# Reading a nanobody interface, mutation by mutation

One valine on a strand of the target meets three aromatic side chains of the starting nanobody. That target is a thioredoxin domain-containing protein from Clonostachys. All structures and binding outcomes here are computed, and none has been measured.

Target: MPVRNITSEDAFDNLLVENRVAVIEFYSSTSGSCRAIASVFAHCSDWEKFHAVSFFRVDAGELPQLSEHRGVTAMPTFQLYVGGDKVDEIKGSNQTALVGLIEAVL

Starting nanobody: QVQLVESGGGLVQAGGSLRLSCAVSGRTSSIRVTGWFRQAPGKEREFVAGILRFNGKTYVADSAKGRFTISRDNAKNSVYLQMDSLKPEDTALYYCAAAPRYYFGDIYSEEDFDYWGQGTQVTVSS

The two are predicted to dock like this:
């Protein structure tokens, strides 16, 4: 499933209600480490074994107050939401940690 | 390579309290859920309580609600079960268990957990 861009706080609130399991990348368009791991995140979103997981991205520069409210303190940050609750997160561009985060809900 | 060691079991009178400890060692960074199960003689091992590593959310079985509290100390890699208002039916071998995965059903079962301790006996006399 393609990664969906979230561009408003209302859309963010809706994704939490509409998706039982969501993985959300908070990124900065000016970060090289965010660019490097974005292709891995997109590849995960197309992986058959993750078909029950919904994948989203938030540009933290476009939504700084949302990012701060959600506890984003480093770029990139990946957050796992289940039933609208944040149940896990990782910070930084570690590919193995990202795959492990998504695998934790299977 | 995760090891779990329980302690704090013993003999206690009904209405009393015990605190169980579970020391977690080895590759602890992969652990996402730690919990307690118990097995009374002749019965199936049943879920008692669990705690999520990241957000500290707790799950407590109905038989233990209001009486048992699960908590943790991240610095010591330890998880605790405070058992208050103990009843003779709480008598069991108590096991610590851990998993690298989340389960989001209403009931945790023993198949959801990868790592197990050897157990600590709790005996509640009437």
């Amino acid at each position: 499933m393609p990664v969906r861009n979230i561009t408003s706080e209302d859309a963010f609130d809706n994704l939490l209600v509409e998706n039982r399991v969501a993985v959300i990348e908070f990124y900065s368009s000016t970060s090289g480490s965010c660019r490097a791991i974005a292709s891995v995140f997109a590849h995960c979103s197309d992986w058959e074994k993750f078909h029950a997981v919904s994948f989203f991205r938030v540009d933290a520069g476009e939504l700084p107050q949302l990012s701060e409210h959600r506890g984003v303190t480093a770029m990139p940050t990946f957050q796992l939401y289940v039933g609208g609750d944040k149940v896990d997160e990782i910070k930084g561009s570690n590919q193995t940690a990202l795959v492990g985060l998504i695998e934790a809900v299977l | 390579q995760v090891q779990l060691v329980e302690s704090g079991g013993g003999l206690v009178q009904a209405g009393g309290s015990l605190r169980l400890s579970c020391a977690v060692s080895g590759r602890t960074s992969s652990i996402r859920v730690t919990g307690w199960f118990r097995q009374a003689p002749g019965k199936e091992r049943e879920f008692v309580a669990g705690i999520l590593r990241f957000n500290g959310k707790t799950y407590v079985a109905d038989s233990a609600k209001g009486r048992f509290t699960i908590s943790r100390d991240n610095a010591k890699n330890s998880v605790y079960l405070q058992m208050d208002s103990l009843k003779p039916e709480d008598t069991a071998l108590y096991y610590c268990a851990a998993a690298p995965r989340y389960y989001f059903g209403d009931i945790y079962s023993e198949e959801d957990f990868d790592y197990w301790g050897q157990g600590t006996q709790v005996t509640v006399s009437s």

Numbering is sequential along each chain, and all mutations are in the binder. The valine is target V87. The binder's F54, in CDR2, lies along its strand, while Y102 and F104 reach it from CDR3. Binder R32 and K57 form salt bridges with target D88 and D85, respectively.

## 1. F54M and Y102S

How do F54M and Y102S alter recognition of the target?

Prediction: Recognition worsens sharply.

Binder F54 rests against target K86 through E89, while Y102 contacts target L80, V87, D88 and A104. The variant has no reliable modelled placement. Losing both rings probably removes important packing, but neither mutation can be blamed alone. The starting sequence remains the working design.

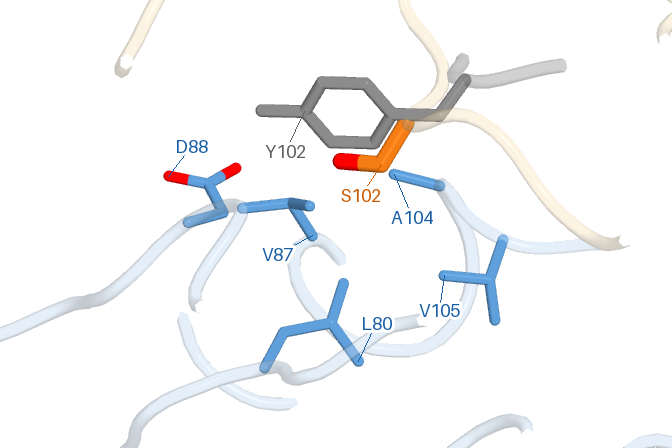
Y102S near target L80, V87 and D88, with the old side chain gray, the new one orange and target residues blue. The close-ups each come from a single predicted structure, whose polar contacts are dashed; the text follows the consensus of the predictions, so the two can differ.

## 2. R101F

Is there any binding benefit from R101F?

Prediction: None. It is a major liability.

Binder R101 leans on target A104. With phenylalanine, the complex cannot be modelled confidently, and that modest contact does not explain so large a loss. The position may prefer a flexible, charged side chain. Arginine stays.

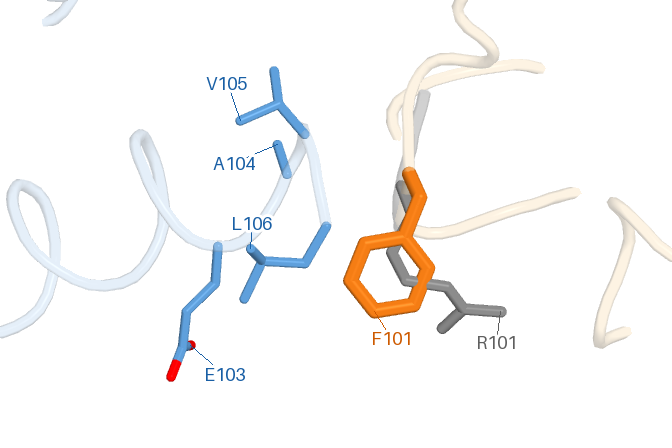
R101F beside target E103, A104, V105 and L106.

## 3. Y102I and F104P

Frankly, are Y102I and F104P bad news for binding?

Prediction: No, good news: binding improves.

Binder I102 gives up tyrosine's hydrogen bonds to target V87 and D88, but packs against V87 and keeps the backbone hydrogen bond with target A104. Binder P104 trades phenylalanine's contacts with target V82 and V87 for packing on V21 and a backbone hydrogen bond to target R20. Compact nonpolar side chains may fit these valines better, though their contributions are not separated here. Both enter the working design.

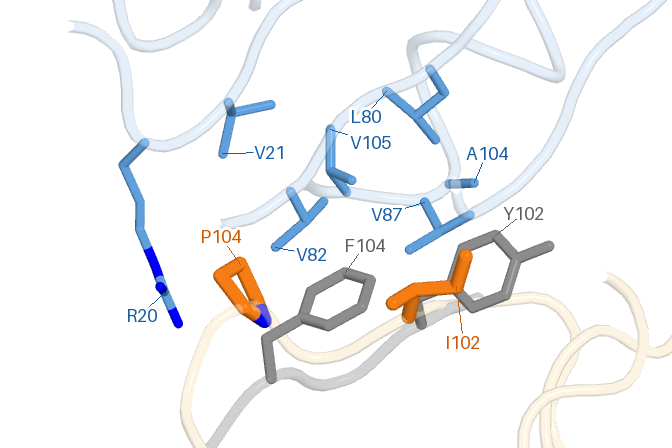
Y102I and F104P among target R20, V21, V82, V87 and A104.

## 4. G105Y

What does G105Y do to recognition?

Prediction: Recognition is essentially unchanged.

Binder G105 only grazes target R20, and tyrosine does the same. The added ring finds no substantial contact, and the working design keeps glycine.

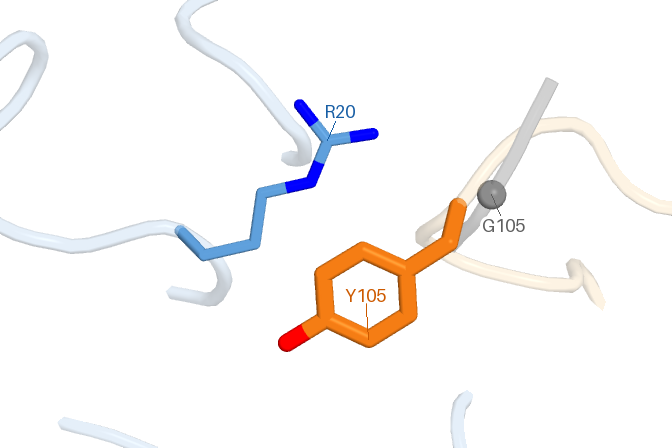
G105Y beside target R20.

## 5. Y103R

Does binding gain anything from Y103R?

Prediction: Yes, there is a benefit.

Binder Y103 has no persistent target contact, and arginine merely brushes target L106. Next door, binder P104 gains packing against target R20. The benefit may therefore be indirect, through a shift in the loop. R103 is carried forward.

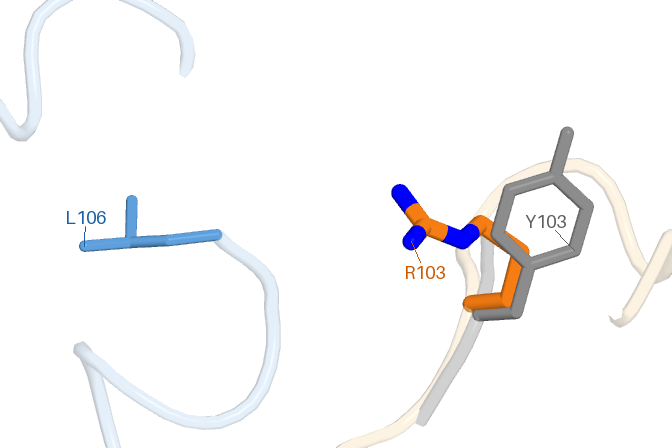
Y103R beside target L106.

## 6. I102L

Is I102L bad news for binding?

Prediction: Yes, binding suffers.

Both isomers pack against target V87 and keep the backbone bond with target A104, so the contacts do not explain the difference. Isoleucine branches nearer the backbone, which may give a better local fit. It stays.

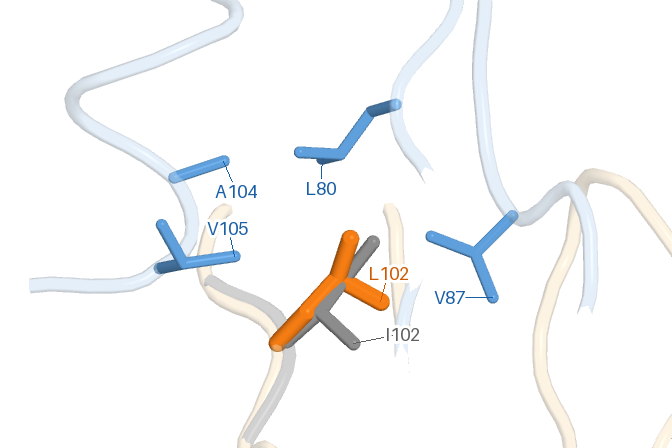
I102L near target L80, V87, A104 and V105.

## 7. F54L and P100L

How does recognition respond to F54L with P100L?

Prediction: It becomes much worse.

In the working design, F54 covers target K86 through E89, and P100 lightly touches target A104. The variant's placement is uncertain. Losing the flat ring, losing proline's backbone constraint, or both could be responsible. Neither mutation is kept.

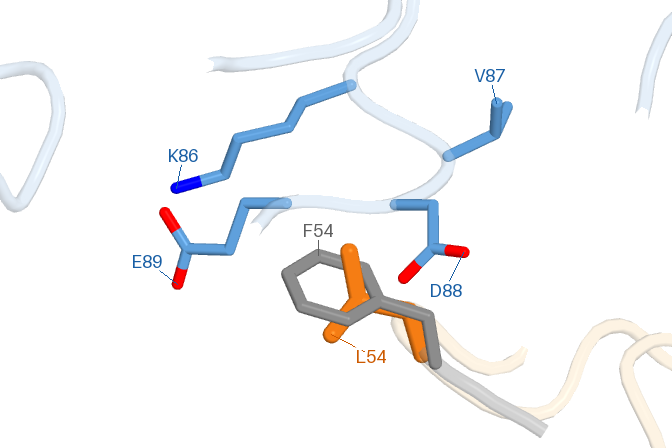
F54L against target K86, V87, D88 and E89.

## 8. F54N

Any binding benefit from F54N?

Prediction: None, and the cost is large.

This mutation alone leaves no dependable model of the complex. Small, polar asparagine probably cannot replace the broad face that phenylalanine lays along target K86 through E89. Even charged residues offer backbone and carbon-chain surface for a ring to cover. F54 stays.

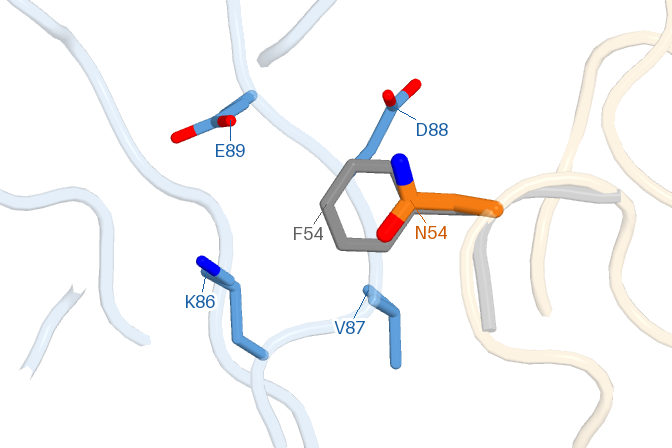
F54N against target K86, V87, D88 and E89.

## 9. P100K and I102K

Do P100K and I102K spell trouble for binding?

Prediction: Yes, binding suffers badly.

Binder P100 skims target A104, while I102 sits on target V87. With two lysines, no trustworthy arrangement emerges. Burying a charge against valine would plausibly be costly, although losing proline may also matter. The working design is unchanged.

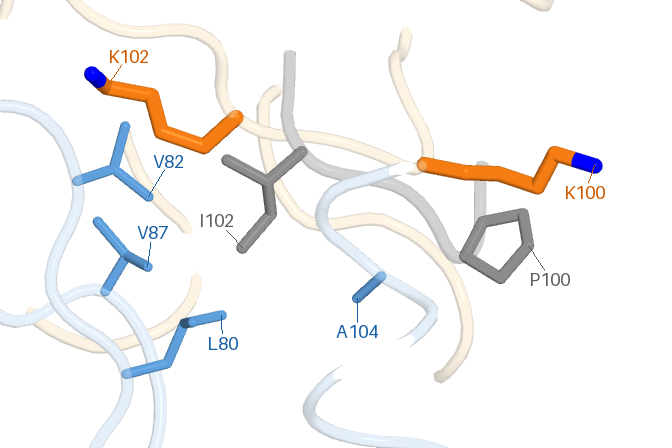
I102K and P100K near target L80, V82, V87 and A104.

## 10. I102Y

How does the reversion I102Y alter recognition?

Prediction: Recognition worsens.

Tyrosine retains isoleucine's contacts, adds packing on target L80, D88, A104 and V105, and hydrogen-bonds to target D88 and the V87 backbone. More contacts need not mean a better design: accommodating the ring or stripping water from its hydroxyl may cost more than they return. I102 stays.

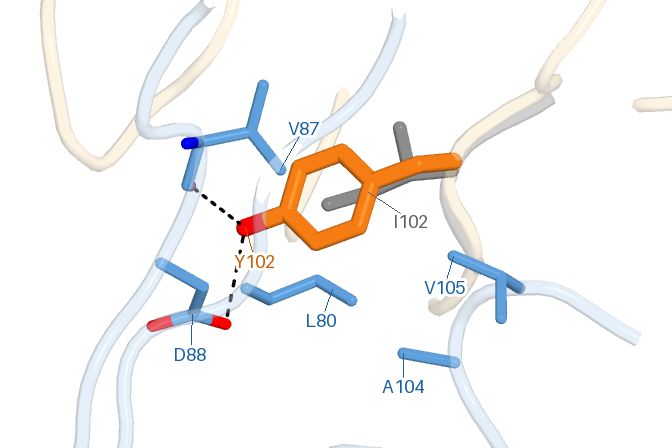
I102Y among target L80, V87, D88, A104 and V105.

## 11. G105D

Does G105D bring a binding benefit?

Prediction: Yes, it does.

Aspartate, like glycine, hardly reaches target R20, but its neighbours change partners. Binder D106 gains a salt bridge with R20, and binder P104 shifts its packing from R20 to target V105. These changes plausibly supply the gain. D105 joins the working design.

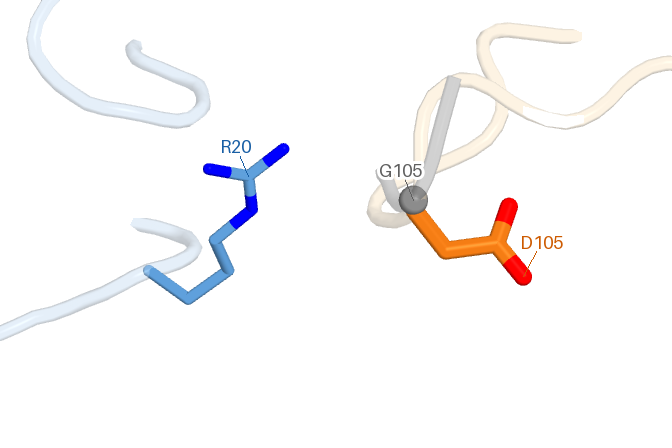
G105D beside target R20.

## 12. R101K

Is R101K bad news for binding?

Prediction: No, the news is neutral.

Binder R101 now only brushes target A104 and L106, whereas lysine packs on A104. Given the phenylalanine result, a flexible, positive side chain may be what suits this position. The working design retains arginine.

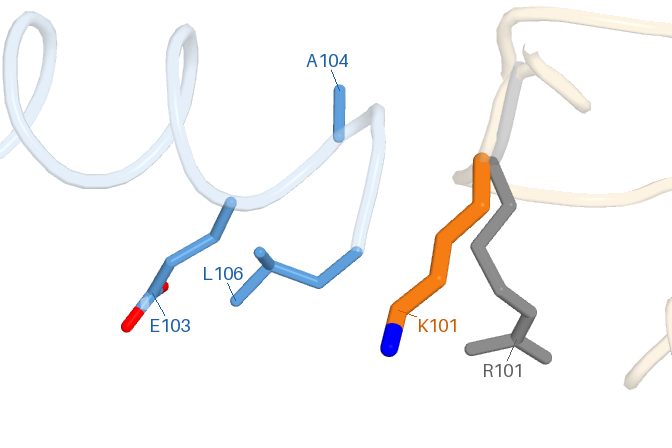
R101K near target E103, A104 and L106.

## 13. P104F and D105A

What happens to recognition with P104F and D105A?

Prediction: It deteriorates greatly.

Binder F104 packs on target R20, V21 and V82 but lacks proline's backbone hydrogen bond to R20. Binder A105 makes no lasting contact, and D106 loses its salt bridge. A new hydrogen bond from binder R103 to the target L106 backbone apparently cannot compensate. Either mutation could contribute, and both are dropped.

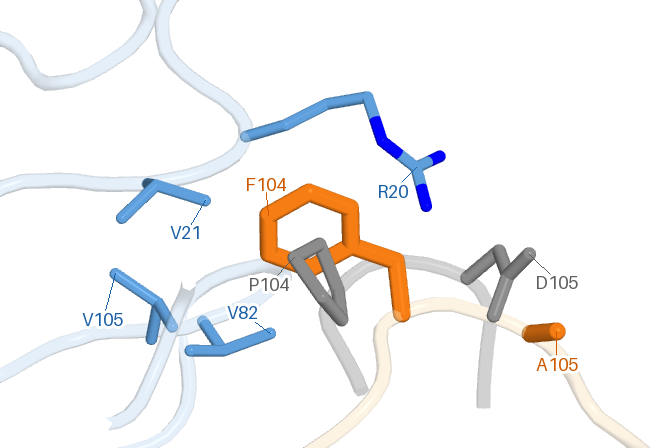
P104F and D105A near target R20, V21, V82 and V105.

## 14. K57R and P104A

Any benefit to binding from K57R with P104A?

Prediction: None. The pair is a liability.

Binder R57 keeps the salt bridge with target D85 and adds a hydrogen bond to the target V82 backbone, but brings positive charge near target R20. Alanine preserves proline's backbone bond to R20 while losing the packing on target V21 and V105. Repulsion, lost packing or both may explain the result. Neither mutation is retained.

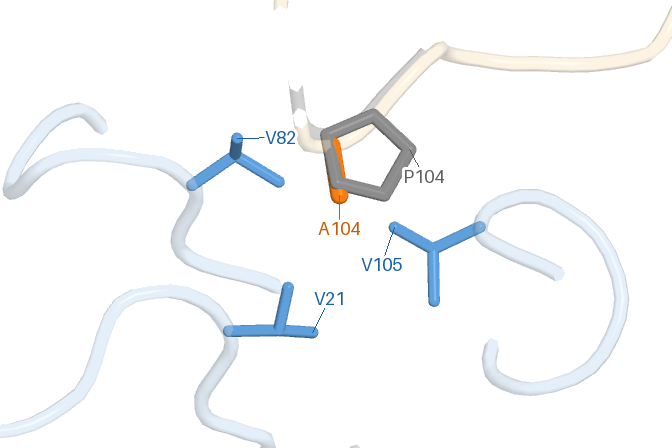
P104A near target V21, V82 and V105.

## 15. P104Y

Plainly put, does P104Y hurt binding?

Prediction: Yes, binding weakens.

The backbone hydrogen bond to target R20 survives, but packing on target V21 and V105 disappears despite the larger side chain. This single mutation suggests that proline's compact ring, or the loop shape it imposes, matters. P104 stays.

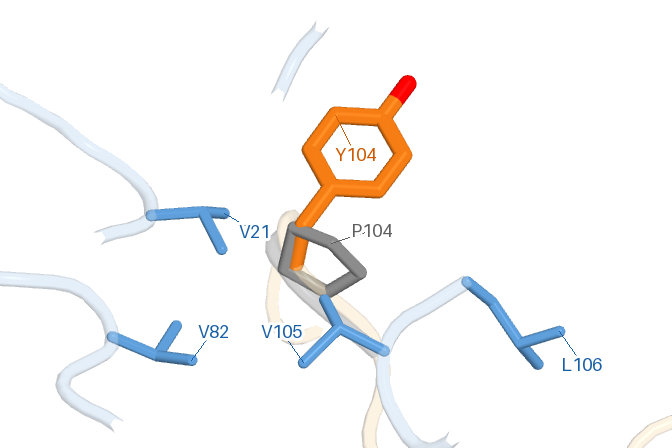
P104Y near target V21, V82, V105 and L106.

## 16. D106E

How does D106E affect recognition?

Prediction: Recognition stays about the same.

Either acid forms the salt bridge with target R20. The longer glutamate also packs on target V82 but approaches the negative target D85, and these effects may cancel. Aspartate remains.

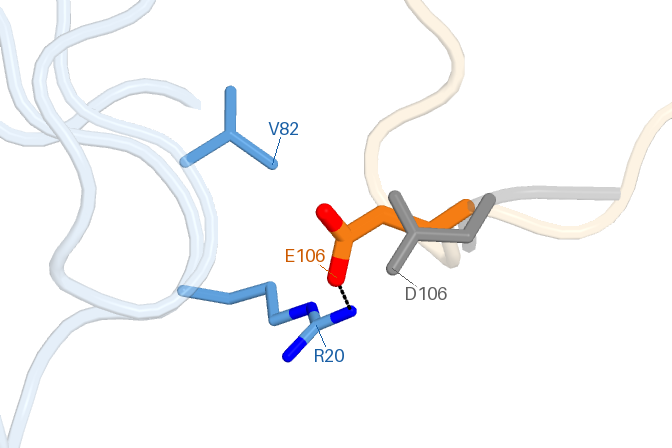
D106E beside target R20 and V82.

## 17. I102Y and D106G

Is there a binding benefit from I102Y with D106G?

Prediction: No, together they are a liability.

Tyrosine again makes wider contacts than isoleucine, including hydrogen bonds to target V87 and D88, while glycine forfeits the salt bridge with target R20. Because I102Y is unfavorable alone, the cost of losing that bridge remains unclear. Neither mutation is adopted.

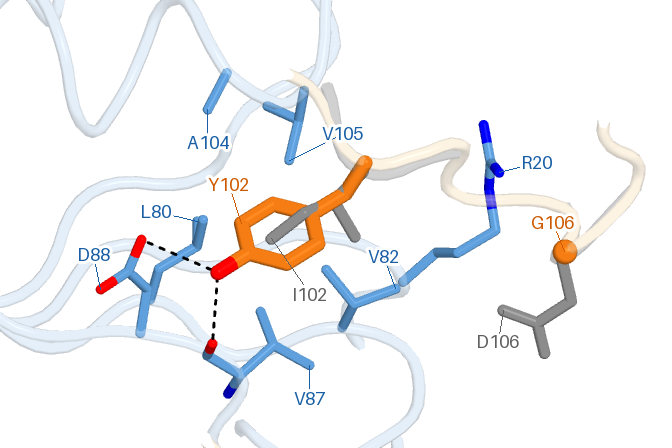
I102Y and D106G among target R20, L80, V87, D88 and A104.

## What the predictions favor

The best design overall is variant 11, which carries Y102I, Y103R, F104P and G105D and is predicted to bind far better than the start.

Final nanobody: QVQLVESGGGLVQAGGSLRLSCAVSGRTSSIRVTGWFRQAPGKEREFVAGILRFNGKTYVADSAKGRFTISRDNAKNSVYLQMDSLKPEDTALYYCAAAPRIRPDDIYSEEDFDYWGQGTQVTVSS

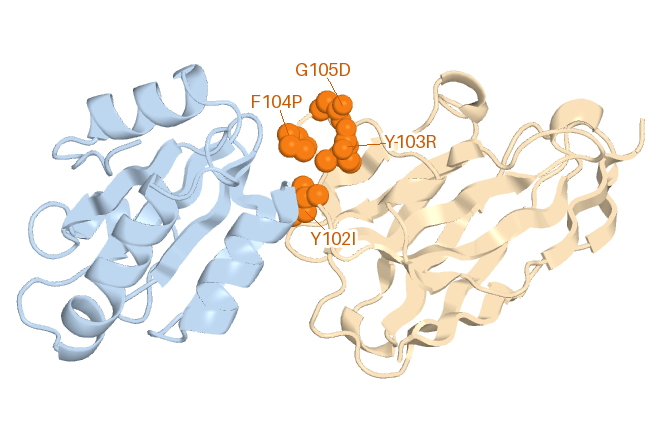
The final complex, with the target pale blue, the binder pale orange and the mutated side chains as orange spheres.

Along the target's D85 to E89 strand, the predictions favor an aromatic ring at binder position 54 and isoleucine at 102, both against target V87. Binder L52 also packs there, N55 hydrogen-bonds to the target K86 backbone, and binder R32 and K57 pair with the strand's aspartates, though none of these supporting residues is tested alone.

Around target R20, V21 and V105, the predictions favor binder proline at 104, aspartate at 105 and either acid at 106. They also favor arginine over tyrosine at binder 103, and arginine or lysine at 101, despite little direct contact.

In the binder, they argue against a small polar residue at 54, phenylalanine at 101, leucine or tyrosine at 102, and replacing proline at 104. This target appears to want compact nonpolar side chains on its valines, a flat ring along its strand, and complementary charges at the edges.